The target was an archaeal transcription factor zinc-finger domain-containing protein, possibly just one domain of it: MTTKSLTPEEFEEFLRIGRHVVESEHKQMPRVCPHCGGKMIFKLQSLVKEPEPGDVLVYECDTCGEKVERFFAFPEEYARYFKRSQEEQH

The starting binder was a nanobody (VHH), numbered here sequentially along its chain: QVQLQESGGGLVQAGGSLRLSCAASGSTDSIYAMGWYRQAPGKEREFVATITRNGIIFYADSVKGRFTISRDNAKNTVYLQMNSLKPEDTAVYYCAVYALSPSGGGGLLKYWGQGTQVTVSS

A model of the two together, with the target as the first chain:
Amino acid sequence: MTTKSLTPEEFEEFLRIGRHVVESEHKQMPRVCPHCGGKMIFKLQSLVKEPEPGDVLVYECDTCGEKVERFFAFPEEYARYFKRSQEEQH
Amino acid sequence: QVQLQESGGGLVQAGGSLRLSCAASGSTDSIYAMGWYRQAPGKEREFVATITRNGIIFYADSVKGRFTISRDNAKNTVYLQMNSLKPEDTAVYYCAVYALSPSGGGGLLKYWGQGTQVTVSS
Repeated sequence: MTTKSLTPEEFEEFLRIGRHVVESEHKQMPRVCPHCGGKMIFKLQSLVKEPEPGDVLVYECDTCGEKVERFFAFPEEYARYFKRSQEEQH
Repeated sequence: QVQLQESGGGLVQAGGSLRLSCAASGSTDSIYAMGWYRQAPGKEREFVATITRNGIIFYADSVKGRFTISRDNAKNTVYLQMNSLKPEDTAVYYCAVYALSPSGGGGLLKYWGQGTQVTVSS
């Protein structure tokens, strides 16, 4: 039995956990360009599932174009929402 | 900025069906989840259903088994198929969109549609 349908309480928890996760990820990204000292601007957040669930964040310097890309694995309490394809066979 | 356009509301007899649509436009790259809330006269707005970007679906108990949420990612559109409608489903249905804000360290912004009336008569 697949259970892709969850309760409103689980959605609120998903949002609460997800907000904390995303805020923590952004907090770890540089705001000052490591190359030229300019301002780093958020450009992209991509969800990835392999090798484990997480976000790829990209920040880019608005002066010199230097990019910083970093992967953040999701903590287990959040990652479980994304493990469908790896942990369950069809 | 995200703009929402709802449609599909109306009057239907109990046991009938309606399909609601909500199309998002503007800065849609950062949409995290889309869904529906409803508000009956004199009551608080209540959760109905949401679907996340990665396909996780959440339903209120009162609609589970009767309502189906789905989305078309190419059109940035969420749908609510409402079957076996009851008079207690009568409400204004609001589209809700959750989007990541690039400012403020990746905060989550919620956008509301203007609402569409659903009336279920006995």

The site was a largely helical surface displaying the target's Phe11, Phe14, Leu15, Val22, Tyr78, Tyr81 and Phe82, flanked by Leu6 in a loop and Phe42 and Leu47 in strands. The nanobody met it with all three CDR loops and part of its framework. Every structure and binding outcome described here was computed, and none was measured. Each candidate was compared with the baseline, the best design up to that point.

The first candidate combined Y32S and A33S in CDR1 with G106D in CDR3, and its predicted hold on the target was looser. In the baseline, the binder's Tyr32 lay against the target's Phe14 and hydrogen-bonded to its Tyr78, Ala33 touched the target's Phe11, and Gly106 grazed the target's Val22 and His26. The candidate could not be placed reliably. Losing an aromatic ring and adding polar groups beside hydrophobic residues may have been costly, but the three effects could not be separated.

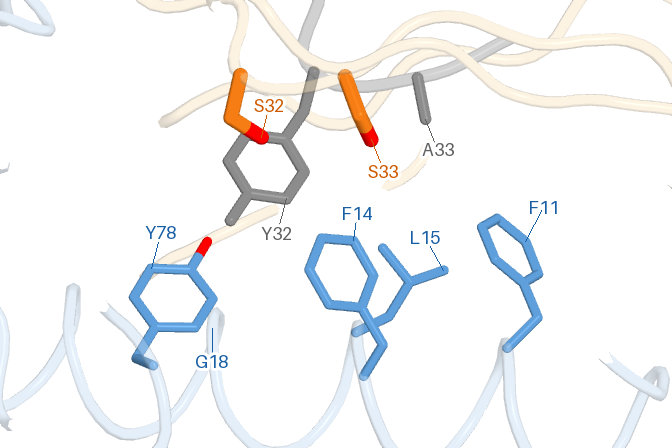
Y32S and A33S beside the target's Phe11, Phe14 and Tyr78, with old side chains in gray, new ones in orange and target residues in blue. Throughout, dashed lines are the polar contacts of just the one model drawn; the description keeps to bonds found in a majority of the models.

Checked in silico, F58Y in CDR2 looked like a downgrade. The binder's Phe58 had nestled among the target's Leu6, Glu10, Phe11 and Phe14, and with tyrosine no dependable binding mode emerged. Tyrosine adds only a hydroxyl, so the pocket probably lacked either room or a hydrogen-bond partner for it.

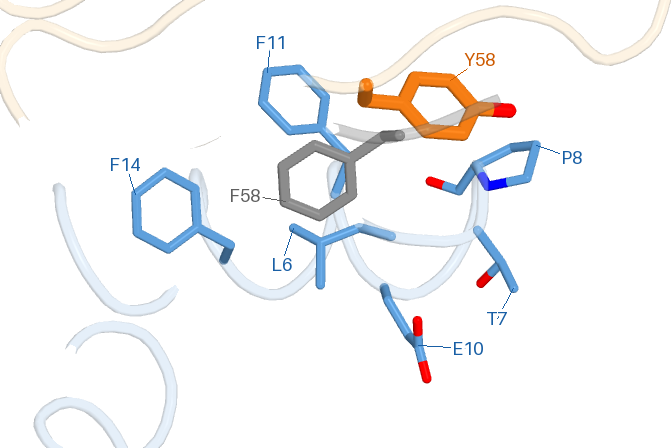
F58Y among the target's Leu6, Glu10, Phe11 and Phe14.

Binding was evaluated for G105S in CDR3, which neither helped nor hurt in the prediction. Glycine had only brushed the target's Glu23, and serine made no lasting contact. A small polar group apparently had little to offer at this edge of the site.

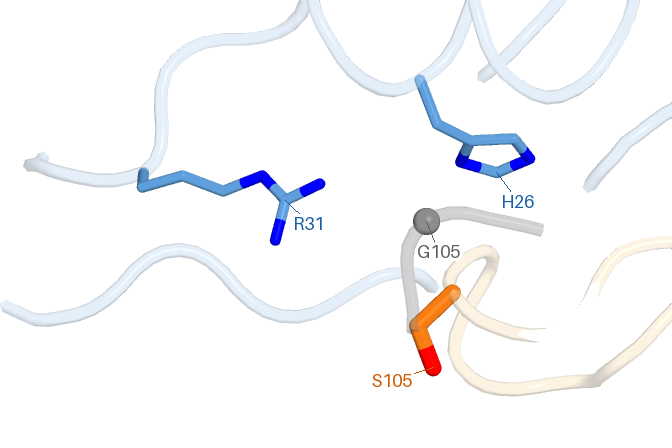
G105S with the target's His26 and Arg31.

The computed outcome of R53I in CDR2 was no real change in binding. Arginine and isoleucine both rested against the target's Leu47. Arginine's hydrocarbon stem can serve as a nonpolar surface, which may explain why the two were interchangeable. The starting design remained the baseline.

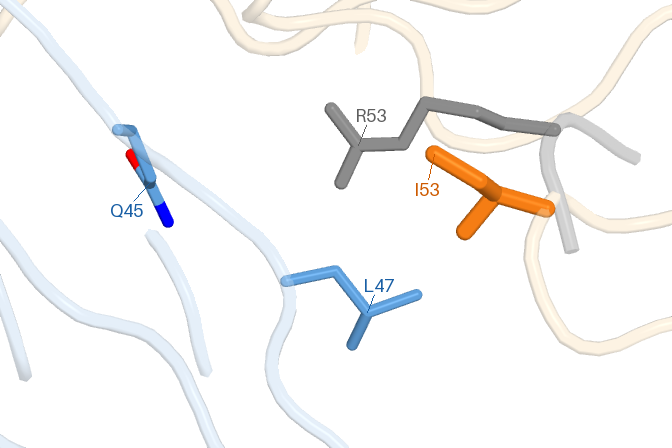
R53I near the target's Gln45 and Leu47.

With F58L, G105Q and L108M together, the modelled hold loosened. Beforehand, the binder's Phe58 had filled its pocket, while Gly105 skimmed the target's Glu23 and Leu108 skimmed the target's Leu15 and Arg19. Afterwards, the placement was too uncertain to read. Replacing the well-embedded ring with a smaller leucine was a plausible cause, although that mutation was not tested alone.

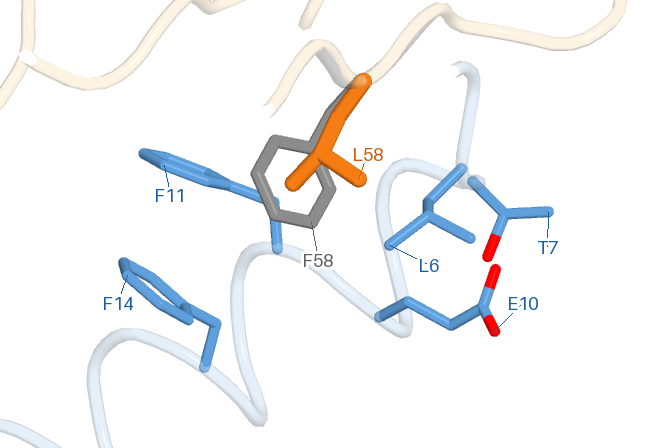
F58L, laid onto the earlier design's pose, among the target's Leu6, Glu10, Phe11 and Phe14.

G105P looked like an upgrade in silico and entered the baseline. Proline gave up glycine's faint touch on the target's Glu23 and formed no consistent contact of its own, so contacts did not explain the gain. Proline restricts the backbone as serine does not, and it may have steadied this glycine-rich stretch of CDR3.

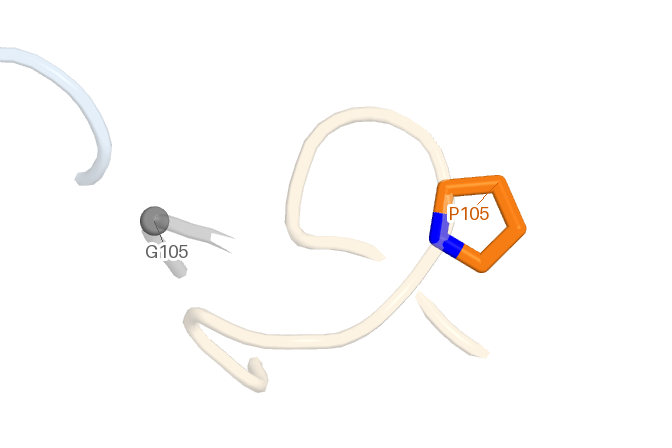
G105P, with the old binder laid onto the new pose and no target residue close enough to draw.

Binding was next evaluated for N54D in CDR2, which was predicted to help and was carried forward. Asparagine had touched the target's Leu47 and Phe82, whereas aspartate kept only Leu47. The binder also lost a backbone hydrogen bond from Ile57 to the target's Leu6, and the contact of Leu100 with the target's Val22. These losses could not account for an improvement. Attraction to the target's nearby Lys49 was one possibility, though no salt bridge appeared in this model.

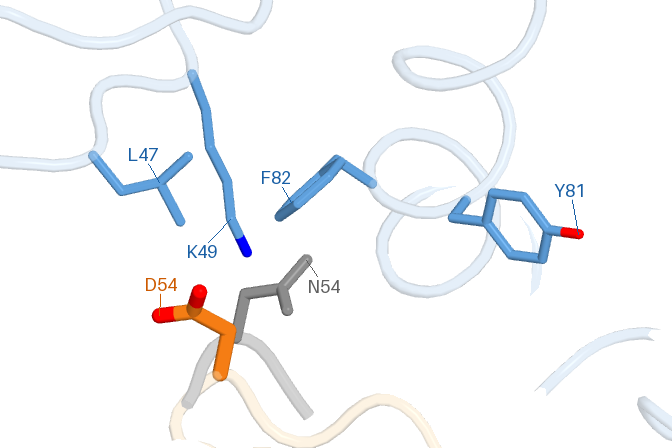
N54D near the target's Leu47, Lys49 and Phe82.

The predicted outcome of G104N in CDR3 was essentially unchanged binding, and the mutation was set aside. Neither glycine nor asparagine engaged the target consistently, as would fit a position facing solvent.

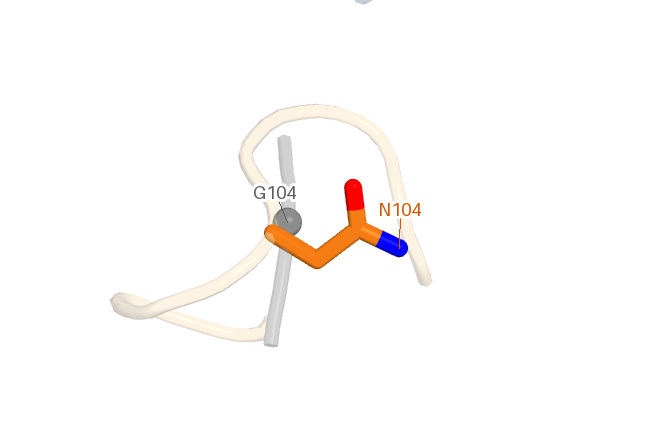
G104N, with no target residue close enough to draw.

Another candidate carried T52G, D54N and I56G, all in CDR2, and its modelled hold was far looser. The binder's Thr52 had lain against the target's Phe14, Asp54 against the target's Leu47, and Ile56 against the target's Phe14, Tyr81 and Phe82. No trustworthy complex was obtained for the candidate. Two glycines would strip away packing surface and make the loop more flexible, but their share could not be separated from that of the return to asparagine.

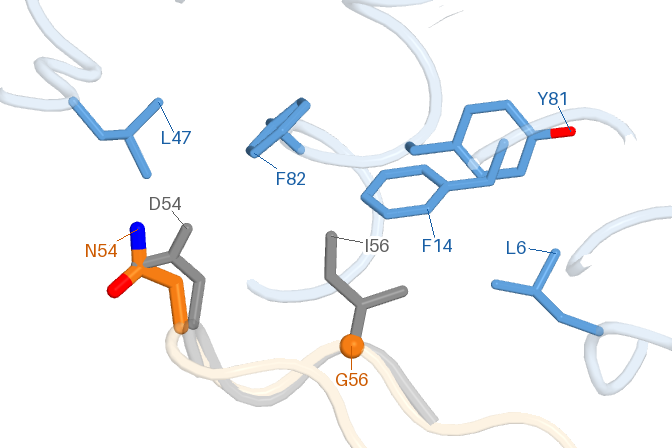
D54N and I56G, laid onto the earlier design's pose, with the target's Phe14, Leu47, Tyr81 and Phe82.

Checked in silico, R53S, D54N and K110V together looked like a wash and were not kept. The binder shifted on the target. Asn54 met the target's Lys49 and Phe82 in place of Leu47, and Ser53 grazed the target's Leu47 and Lys49, where Arg53 had by then lacked a steady partner. Position 110 stayed out of contact. The binder's Tyr32 gained packing with the target's Tyr78 but left Leu15, and its Ile56 left the target's Phe14. The gains and losses may simply have cancelled.

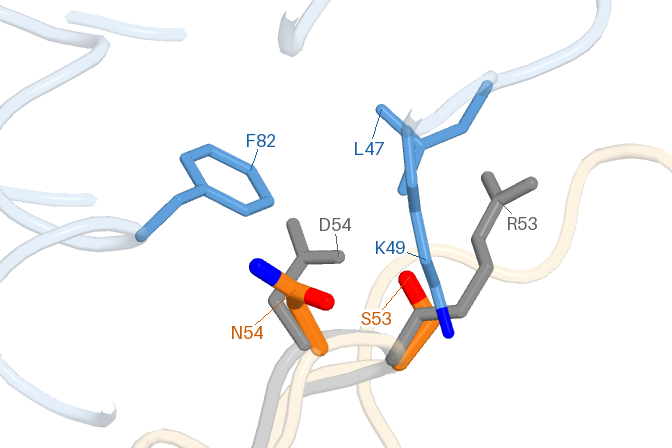
D54N and R53S near the target's Leu47, Lys49 and Phe82, with the old binder laid onto the new pose.

Binding was evaluated for D54I, which hurt in the prediction. Where aspartate had touched only the target's Leu47, isoleucine also reached Phe14, Phe74, Tyr78 and Phe82, and the binder's Leu100 regained the target's Val22. More contact thus did not mean a better design. Aspartate and asparagine suit tight turns, whereas isoleucine, branched close to the backbone, may have strained the CDR2 loop.

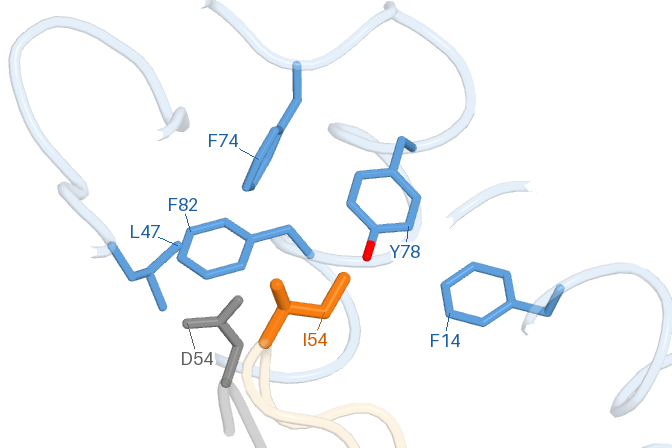
D54I among the target's Phe14, Leu47, Phe74, Tyr78 and Phe82, with the old binder laid onto the new pose.

The computed outcome of T50Y in CDR2 was a large loss of binding. The binder's Thr50 had sat against the target's Phe11, as did its Ala33, Phe47, Phe58 and Tyr98. With tyrosine, the binder found no credible placement. A bulky ring in so crowded a spot probably took up the space that the target's Phe11 needed.

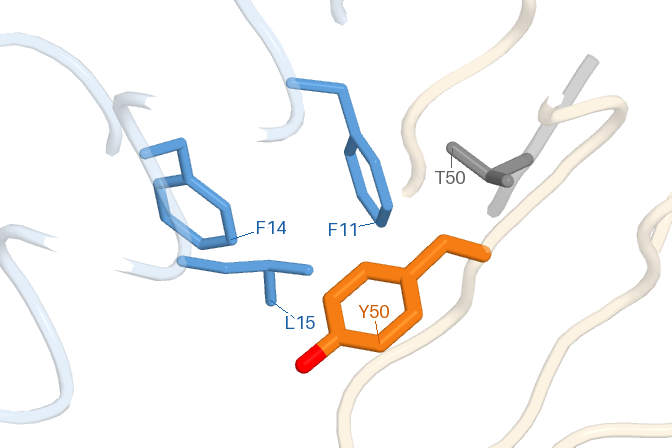
T50Y beside the target's Phe11, Phe14 and Leu15.

With I57T in CDR2 and L100F and G104N in CDR3, the predicted hold tightened, and all three joined the baseline. Phe100 rested on the target's Val22, where leucine had no longer kept steady contact. Thr57 brushed the target's Leu6 as isoleucine had, and Asn104 stayed clear. Elsewhere, the binder's Phe58 reached the target's Thr7, and the backbone of its Gly106 hydrogen-bonded to the target's Arg19. The longer reach of Phe100 was an appealing explanation, particularly as G104N alone had been neutral, but I57T could also have contributed.

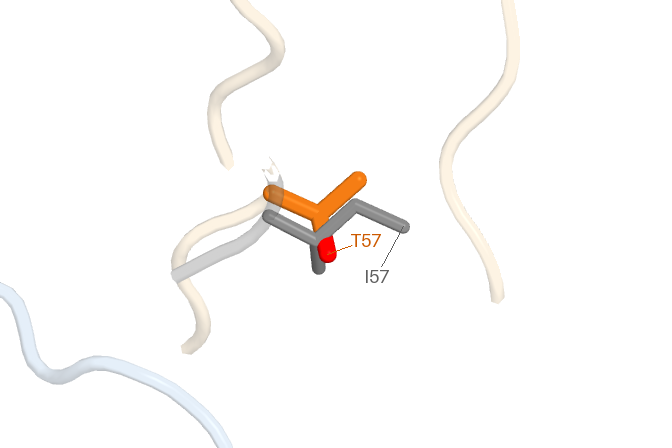
I57T, with no target residue close enough to draw.

Checked in silico on this baseline, F58Y looked like a severe downgrade. The binder's Phe58 was now surrounded by the target's Leu6, Thr7, Glu10, Phe11, Phe14 and Tyr81, and tyrosine again left the binding mode unresolved. Seeing this in two backgrounds strengthened the inference that the pocket did not accommodate a hydroxyl.

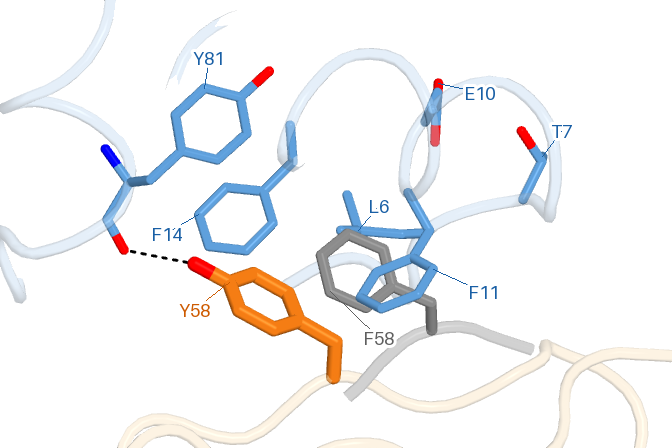
F58Y among the target's Leu6, Thr7, Glu10, Phe11, Phe14 and Tyr81.

Binding was evaluated for F58W, which was predicted to hurt greatly. Tryptophan replaced the same enclosed ring, and no convincing complex resulted. Its larger double ring was probably too much for the space. Together with the tyrosine and leucine candidates, this suggested a pocket closely matched to phenylalanine.

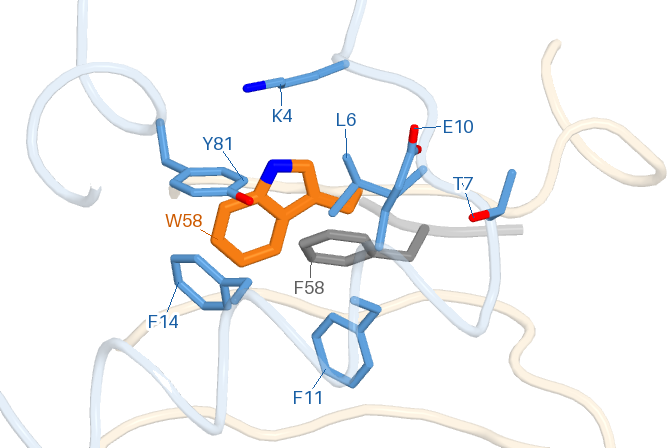
F58W among the target's Leu6, Thr7, Glu10, Phe11, Phe14 and Tyr81.

The modelled outcome of D54V was a loss of binding. Aspartate in this baseline touched the target's Leu47 and Phe82, while valine touched Lys49 and Phe82. The binder's Tyr59 gained contact with the target's Ser5, but Tyr32 left the target's Leu15, Ile56 left the target's Phe14, and Gly106 lost its hydrogen bond to the target's Arg19. Like isoleucine, valine is nonpolar and branched near the backbone, and it seemed to suit this loop poorly.

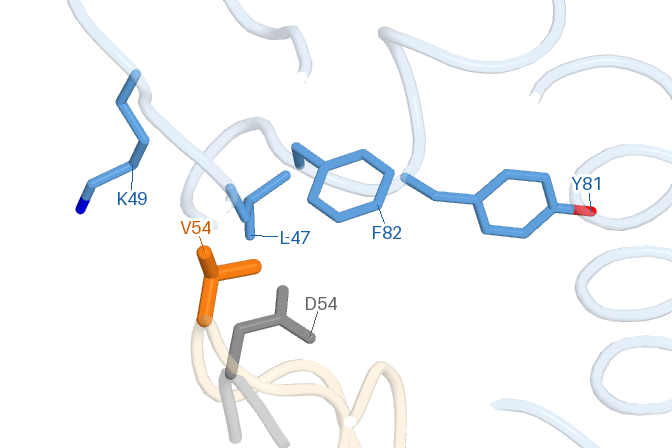
D54V near the target's Leu47, Lys49, Tyr81 and Phe82.

A candidate combining S30G in CDR1, R53S in CDR2 and G107R in CDR3 had a tighter predicted hold and became the baseline. None of the new residues touched the target consistently, and of the old ones only Arg53 had grazed it, at Gln45. Elsewhere, the binder's Asp54 formed a salt bridge with the target's Lys49, and Pro105 settled against the target's Phe42. The binder's Phe58 left the target's Thr7, Leu108 left the target's Leu15, and the Gly106 hydrogen bond was lost. Removing arginine's positive charge may have freed Asp54 to pair with the lysine, but no mutation could be credited individually.

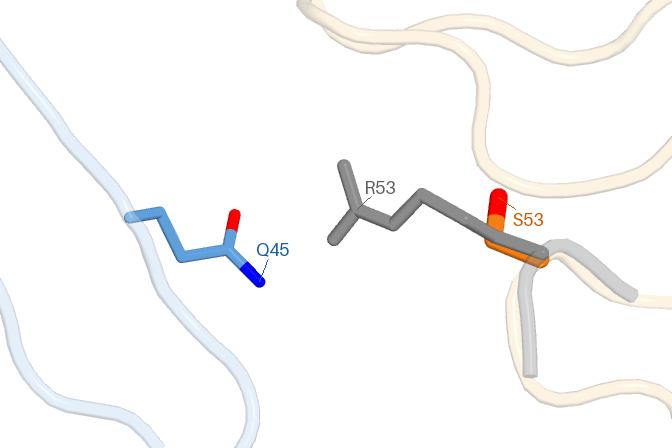
R53S with the target's Gln45.

That candidate was the best overall, carrying S30G, R53S, N54D, I57T, L100F, G104N, G105P and G107R. It had a confidently modelled interface and was predicted to bind far better than the starting design: QVQLQESGGGLVQAGGSLRLSCAASGSTDGIYAMGWYRQAPGKEREFVATITSDGITFYADSVKGRFTISRDNAKNTVYLQMNSLKPEDTAVYYCAVYAFSPSNPGRLLKYWGQGTQVTVSS

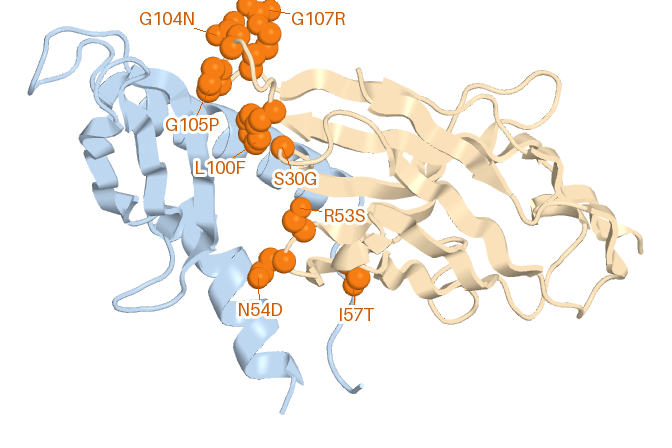
The whole final complex, with the target in pale blue, the binder in pale orange and side chains that differ from the start as orange spheres.

Taken together, the predictions favored a binder that fitted closely around the target's Phe11 and Phe14. That meant phenylalanine at binder position 58, compact residues such as Ala33, Thr50 and Thr52, and nonpolar packing from Tyr32, Phe47, Ile56 and Tyr98. The binder's Tyr32 also hydrogen-bonded to the target's Tyr78, and the backbone of its Tyr59 to that of the target's Leu6. Of these positions, only 50 and 58 were tested singly.

Around that core, the predictions favored aspartate at binder position 54, near the target's Lys49, and proline at 105, which ended up against the target's His26 and Phe42. Less certainly, they favored phenylalanine at 100, against the target's Arg19 and Val22. Binder positions 53 and 104 appeared tolerant. The changes to avoid were tyrosine or tryptophan at 58, a bulky ring at 50, isoleucine or valine at 54, and probably any trimming of the side chains that covered the target's aromatic patch.